# Minibinder design against C-type lectin domain 4 member E

The target is C-type lectin domain 4 member E from Scleractinia, possibly a single domain of it: MTAWRRSLLLPRSVPKLKDDFSSLDEGTHSCYTFTESGKTWTENRNTCKGDGGDLVSMETEEEWQFINDEIQHRSIAYLNEYHIGLEKNGGDWTWINGGPLTISKWQVTHGEPSGDGDVAVMSKDYPPGTQGLFNDLPDYFKRAFICEMPRGT

The starting minibinder is: MTKYEKFLKGVKEIVEMLKKRGVKVDYEELKAKYEKFLNGNNFVLAVVQKTKKGKEIVMQIPLK

Here is the predicted structure of the unmutated complex.
């Protein structure tokens, strides 16, 4: 009894006392890893899952900008493209964490998505001038990749 | 500061930030979870706030 009364406003009421963190009760920290060489999209995804995550999903412009800033400061990735957690299912592009694609970052001036691939890469700068923009590829092309841990759900 | 010292400071800051926001987090658990990535220069640690619009970066820990 005494302990429950002392905890009346402790952890269980913390969300009530800190209103703005009620939206933070899920996935509140992330680690991103950038691997400069890799394998197919599926193999890279399995590597991320083995690390307790998945390929990166970028649900907001802010997250996209953070990831892009990081890749632009890194060493050259293999073929200057990174596999990301964006795939086409039933003709629609969705993030593998289940979120909709709400940011428009396709390499539209180069005709992307061209429709020849079911997975996406994020450009470091390939072709030149496409920093951070997305391109569709067949899964079997080997690329660098970005993991997000834990999964962004 | 060494990379490891930056990592430890970063984990402490993340734990403090998350606890202030009412998130249950354990320092040793978080440290152990990410320590395996320190052998390369390929990892970034960030505090992310999930909102109705998705994930927003709140804080990032410089490890380089």
């Amino acid at each position: 009894m005494t302990a429950w009364r002392r905890s009346l406003l402790l952890p269980r009421s913390v969300p009530k006392l800190k209103d703005d963190f009620s939206s933070l009760d899920e996935g509140t920290h992330s680690c991103y890893t950038f691997t400069e060489s890799g394998k197919t999209w599926t193999e890279n995804r399995n590597t991320c899952k083995g690390d307790g995550g998945d390929l990166v999903s970028m649900e907001t412009e802010e997250e996209w900008q953070f990831i892009n800033d990081e890749i632009q400061h890194r060493s050259i990735a293999y073929l200057n493209e990174y596999h990301i957690g964006l795939e086409k299912n039933g003709g629609d592009w969705t993030w593998i964490n289940g979120g909709p694609l709400t940011i428009s970052k396709w390499q539209v001036t180069h005709g992307e998505p061209s429709g020849d691939g079911d997975v996406a890469v994020m450009s470091k700068d390939y072709p030149p001038g496409t920093q951070g923009l997305f391109n569709d590829l067949p899964d079997y092309f080997k690329r660098a990749f970005i993991c997000e841990m834990p999964r962004g759900t | 500061m060494t990379k490891y010292e930056k990592f430890l400071k970063g984990v402490k800051e993340i734990v403090e930030m998350l606890k202030k926001r009412g998130v249950k987090v354990d320092y040793e658990e978080l440290k152990a979870k990410y320590e395996k990535f320190l052998n390369g220069n390929n990892f970034v640690l960030a505090v992310v706030q999930k909102t109705k619009k998705g994930k927003e970066i709140v804080m990032q820990i410089p490890l380089k």

Every structure and binding effect described here is a computational prediction, not a measurement.

## The binder's second helix, first strand and a loop

What does L30→A, in the binder's second helix, do to the starting design? It is predicted to impair binding. Neither version settles into a reliable pose on the target, so contacts cannot explain the result. The starting design remains the parent, the best so far, on which the next change is made.

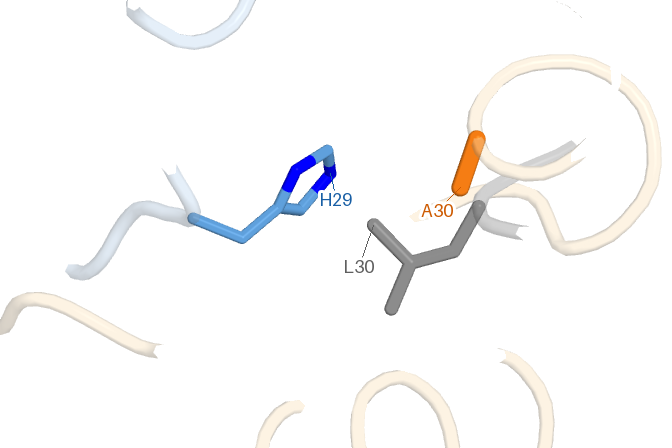
L30→A near target H29, with the old side chain gray, the new one orange and target residues blue. The close-ups each come from a single predicted structure, whose polar contacts are dashed; a bond that most other predictions lack is treated as absent in the text.

What about L45→M, in the first strand? This design ranks higher and becomes the parent. Where there was no dependable pose, there is now one in which M45 rests against target C31. Methionine is nonpolar like leucine but unbranched, which may help it fit around the cysteine.

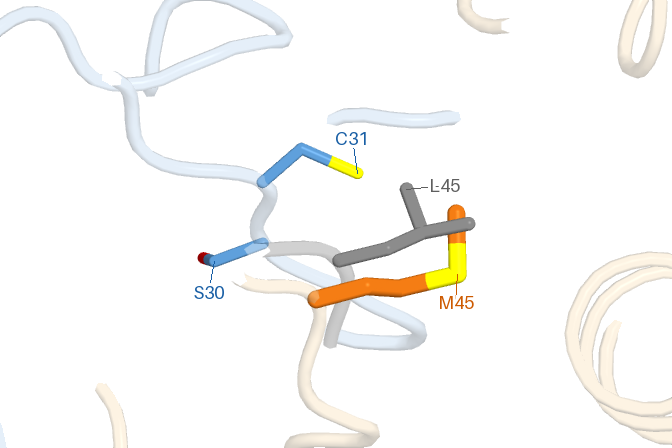
L45→M with target S30 and C31.

Does K24→R, in a binder loop, make a difference? Predicted binding is essentially unchanged, and the parent stays. The pose moves, but neither side chain holds a lasting contact with the target, and both are positively charged.

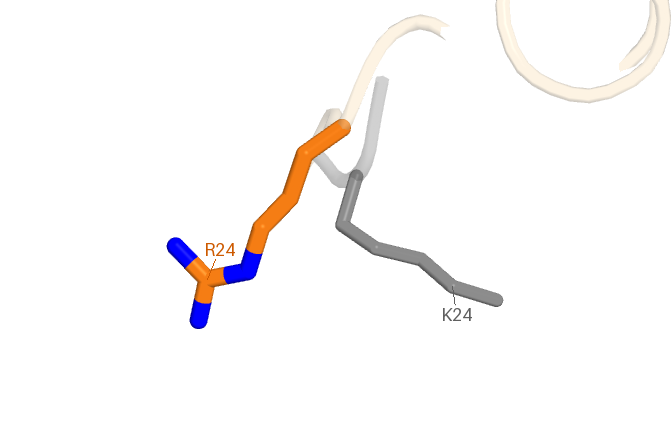
K24→R, with the old binder laid onto the new pose and no target residue close enough to draw.

How does F37→M fare in the second helix? It is a far poorer predicted binder and is dropped. Binder F37 lies against target T33, D51 and M149, whereas the methionine version has no reliable pose. This patch probably needs the broad, rigid face of a ring, which a flexible chain cannot supply.

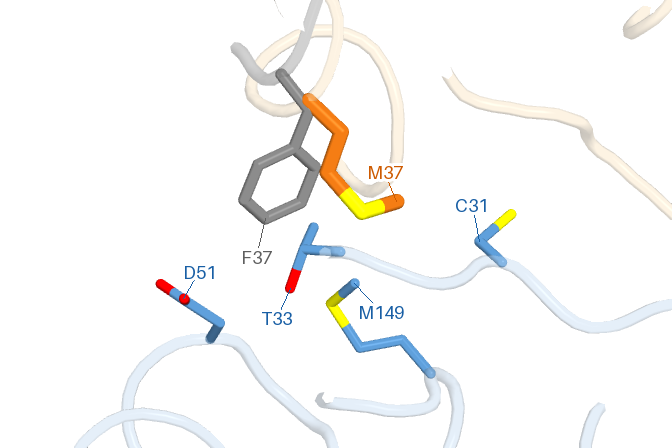
F37→M laid onto the parent's pose, with target C31, T33, D51 and M149.

What happens when L30→F, Y34→A and K64→E come together? The design ranks far lower and is set aside. In the parent, binder L30 grazes target H29, binder Y34 hydrogen-bonds to H29 and lies against both H29 and C31, and the binder's terminal K64 forms a salt bridge with target E70. The variant loses its defined pose. Removing the tyrosine's ring and hydroxyl could be costly, as could placing an acid beside E70, but this design cannot separate the causes.

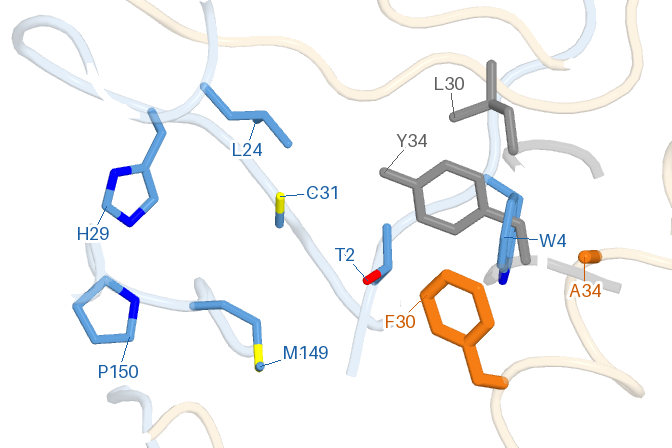
Y34→A and L30→F, with target residues including H29, C31 and M149.

## The strands and the target surface around F66

How do V44→F in the first strand and Q60→M in the second work as a pair? Together they are predicted to impair binding, so neither is kept. Binder V44 pairs its backbone with target Y32 and nestles against target F34, F66 and E70, while binder Q60 also leans on F66. No convincing pose survives the changes. A phenyl ring may crowd the space that valine fills, though the loss of glutamine's polar tip could also matter.

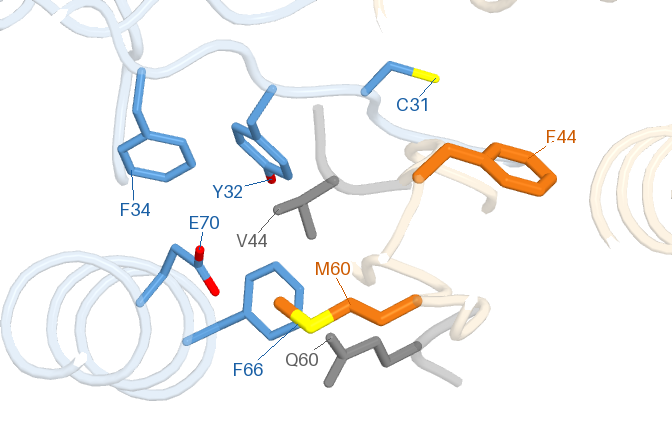
Q60→M and V44→F laid onto the parent's pose, with target Y32, F34, F66 and E70 among the residues drawn.

And E56→G, in the second strand? It ranks lower, and the parent stands. Binder E56 sits near target E62, so removing it should ease a repulsion between like charges, yet the pose becomes uncertain. The contacts do not account for this. Glycine is very flexible and a poor strand former, so it may loosen the binder itself.

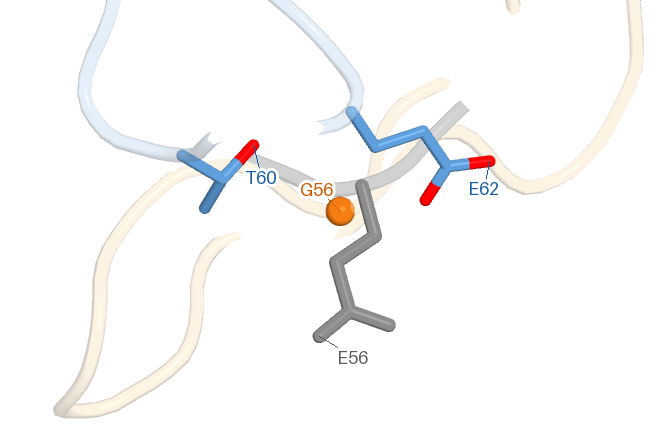
E56→G laid onto the parent's pose, with target T60 and E62.

What comes of combining V47→I with Q60→R? The result is a better predicted binder and the new parent. Binder position 47 only brushes target T28 and H29, before and after. Binder R60 keeps the glutamine's contact with target F66 and adds a salt bridge to E70. Arginine suits such a spot, since its long stem can lie on a ring while its charged tip reaches an acid. That is the more visible explanation, but neither change is tested alone.

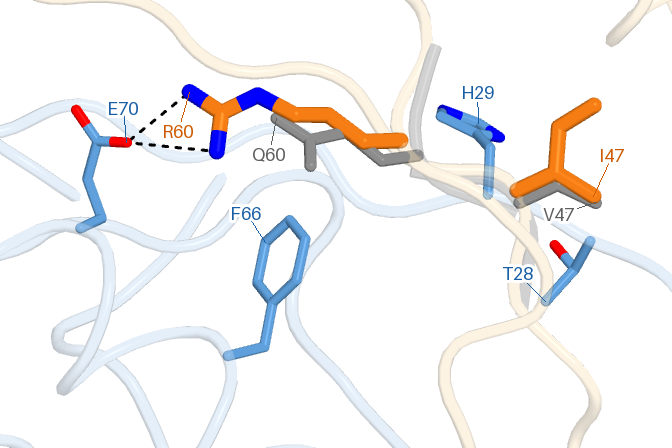
Q60→R and V47→I with target T28, H29, F66 and E70.

## Around target H29 and the loop before it

What does L30→F do by itself? It is predicted to impair binding and is not carried forward. The ring makes fuller contact with target H29 than leucine does, but the pose shifts and binder K55 loses its hydrogen bond to target S30. A local gain can apparently cost more elsewhere. With both alanine and phenylalanine ranking below it, leucine may be about the size this position accommodates.

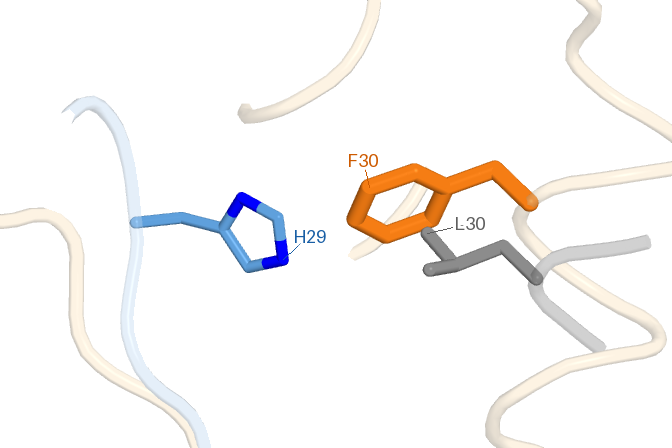
L30→F beside target H29.

How does the second strand take I57→K? The design ranks higher and takes over as parent. Binder I57 lies against target E62 and F66, whereas the lysine, in a shifted pose, just skims target D20. Binder R21 now meets target G27 and hydrogen-bonds to its backbone, and binder E56 hydrogen-bonds to target T60. Meanwhile, binder K55 gives up its contacts with target S30, T60 and E63. The gain seems to come from the rearranged interface more than from the lysine's own contact.

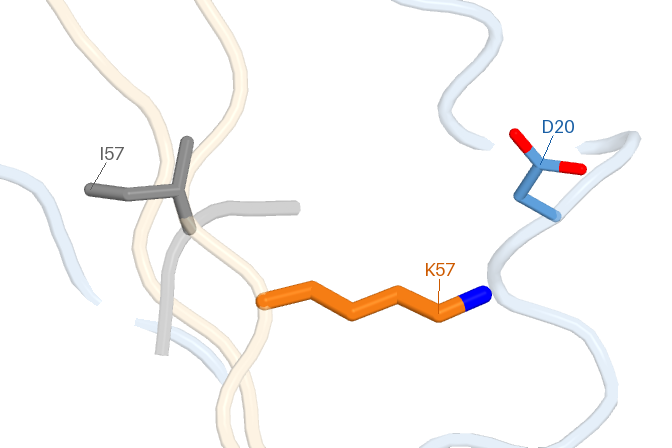
I57→K near target D20, with the old binder laid onto the new pose.

What follows from Q49→N, in the first strand? This is a much poorer predicted binder, and the parent keeps its glutamine. Binder Q49 rests on target F21, L24 and G27, while the asparagine version has no trustworthy pose. Asparagine has the same amide on a chain one carbon shorter, so in this parent's arrangement it may fall short of those residues.

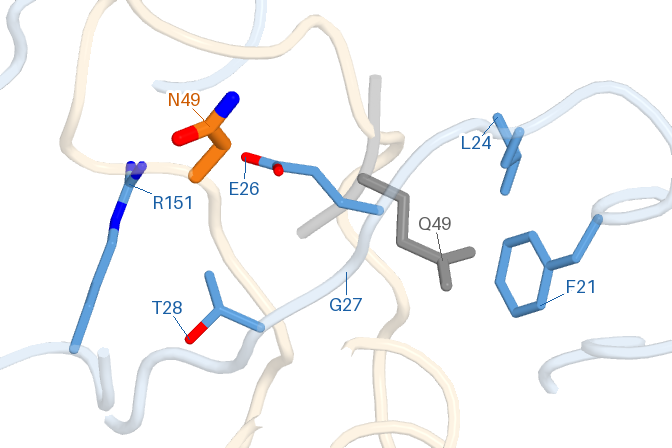
Q49→N laid onto the parent's pose, with target residues including F21, L24 and G27.

## The first helix and neighboring strand positions

How do E13→R, R21→K and I47→L fare together? They rank lower and are discarded. Binder position 13 trades target L17 for target F21. Binder K21 keeps the arginine's hydrogen bond to the G27 backbone but loses its packing against target E26 and G27. Binder L47 retains target F21 but lets go of target L17. Thinner packing may explain the decline, though no single change can be blamed.

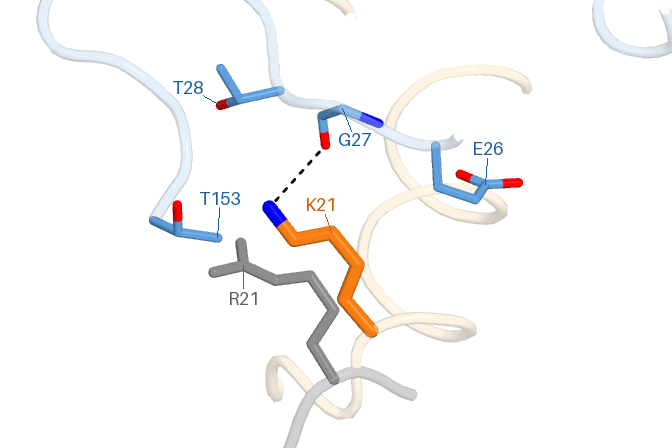
R21→K with target E26, G27, T28 and T153.

What about E13→F, Q49→N and K57→I in one design? The combination is predicted to improve binding greatly, and all three changes pass into the new parent. Binder E13 contacts target L17, while F13 spreads across target L17, D20 and F21, a largely nonpolar patch that should suit a ring better than an acid. Binder N49 exchanges the glutamine's packing for hydrogen bonding to the backbone of target E26 and G27. The restored I57 leaves target D20 for E63 and F66.

The pose shifts too. Binder L18 reaches target T28, and binder R21 and K36 form salt bridges with target E26 and D51 respectively, while binder E56 loses target T60 and R151. Q49→N alone ranks far lower, and K57→I undoes an earlier gain, so their value evidently depends on their surroundings. Perhaps F13 takes over the packing on target F21 and frees the shorter amide to meet the backbone, but no design isolates its contribution.

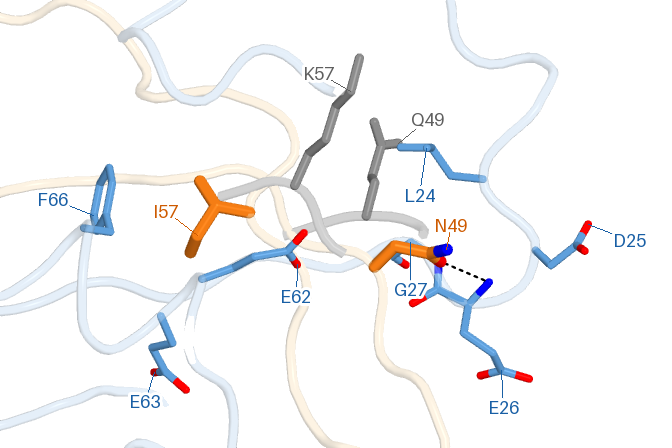
Q49→N and K57→I, with target residues including E26, G27, E63 and F66.

Does I14→L, in the first helix, matter? It ranks far lower, leaving the parent in place. Both isomers lie against target H29, but the pose moves. Binder M17 loses target G27 and T28, and binder R21 no longer rests on target E26. New contacts from binder V23, L30 and K50, to target T28, L24 and G27 respectively, apparently do not compensate. Leucine branches farther from the backbone than isoleucine, which may seat the helix differently.

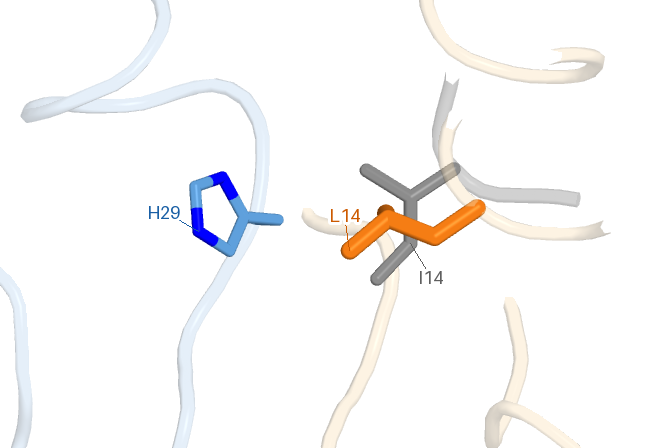
I14→L beside target H29, with the old binder laid onto the new pose.

What if I14→L is paired with I47→V? This too is a far poorer predicted binder and is not kept. Binder L14 still meets target H29, and the smaller V47 still brushes target T28 and H29, though no longer L24. The pose again shifts, with the same losses at binder M17 and R21. Trimming position 47 does not appear to make room for the leucine.

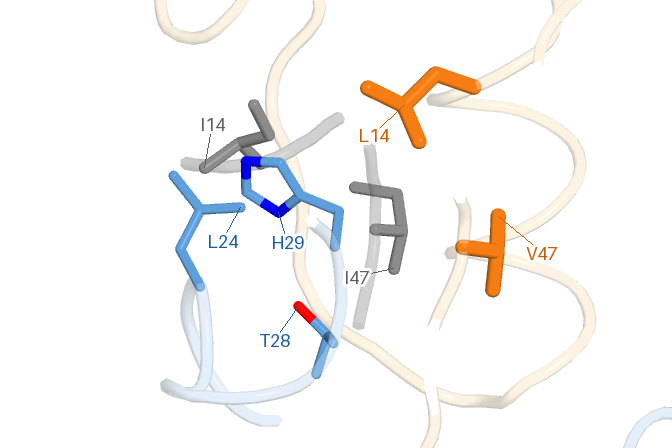
I47→V and I14→L with target L24, T28 and H29.

And with Y4→R alongside I14→L and I47→V? These changes are predicted to impair binding severely, so the parent is retained. Binder position 4 has no persistent target contact with either residue, and positions 14 and 47 behave as in the previous design. The shifted pose brings binder V23 against target T28 and binder K36 against target D51, but M17 and R21 lose the same packing. The recurring pattern points to I14→L, which produces it alone.

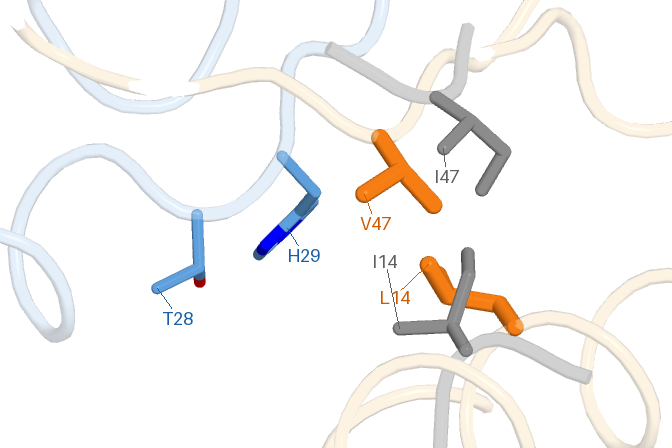
I47→V and I14→L near target T28 and H29, with the old binder laid onto the new pose.

## The whole interface

The best design overall carries E13→F, L45→M, V47→I, Q49→N and Q60→R. It ranks far above the start and has a confidently predicted interface.

Its sequence is: MTKYEKFLKGVKFIVEMLKKRGVKVDYEELKAKYEKFLNGNNFVMAIVNKTKKGKEIVMRIPLK

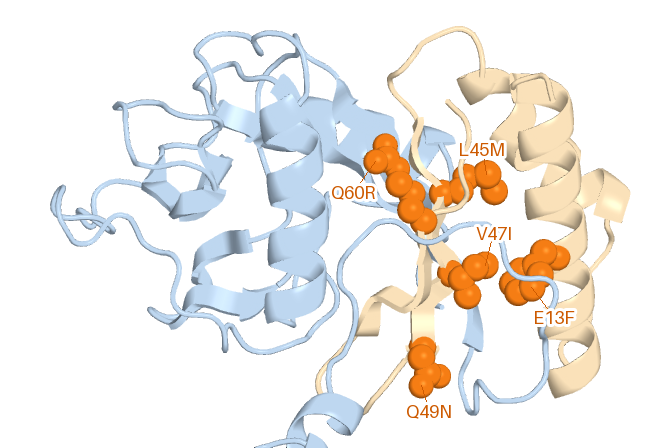
The final complex, with the target pale blue, the binder pale orange and side chains that differ from the start as orange spheres.

So what does this target want? The predictions favor a binder strand that pairs with the target's backbone, with binder V44, A46, V48 and K50 meeting target Y32, S30, T28 and E26 respectively. Along that strand, they favor a compact nonpolar residue at 44 and methionine at 45 against target C31. Asparagine at 49 is favored only in the company of F13 and I57.

On the binder's helices, the model prefers aromatic rings: F13 on target L17 and F21, Y34 on H29 and C31, and F37 on T33 and M149. Isoleucine at 14 appears to keep binder M17 and R21 seated on the target's E26 to T28 stretch. Positive side chains meet the surrounding acids, with binder R21, K36, K55 and R60 reaching target E26, D51, E63 and E70 respectively.

The predictions argue against leucine at binder position 14, methionine at 37, glycine at 56, and alanine or phenylalanine at 30. They also caution that even a conservative change can move the whole binder and cost contacts elsewhere.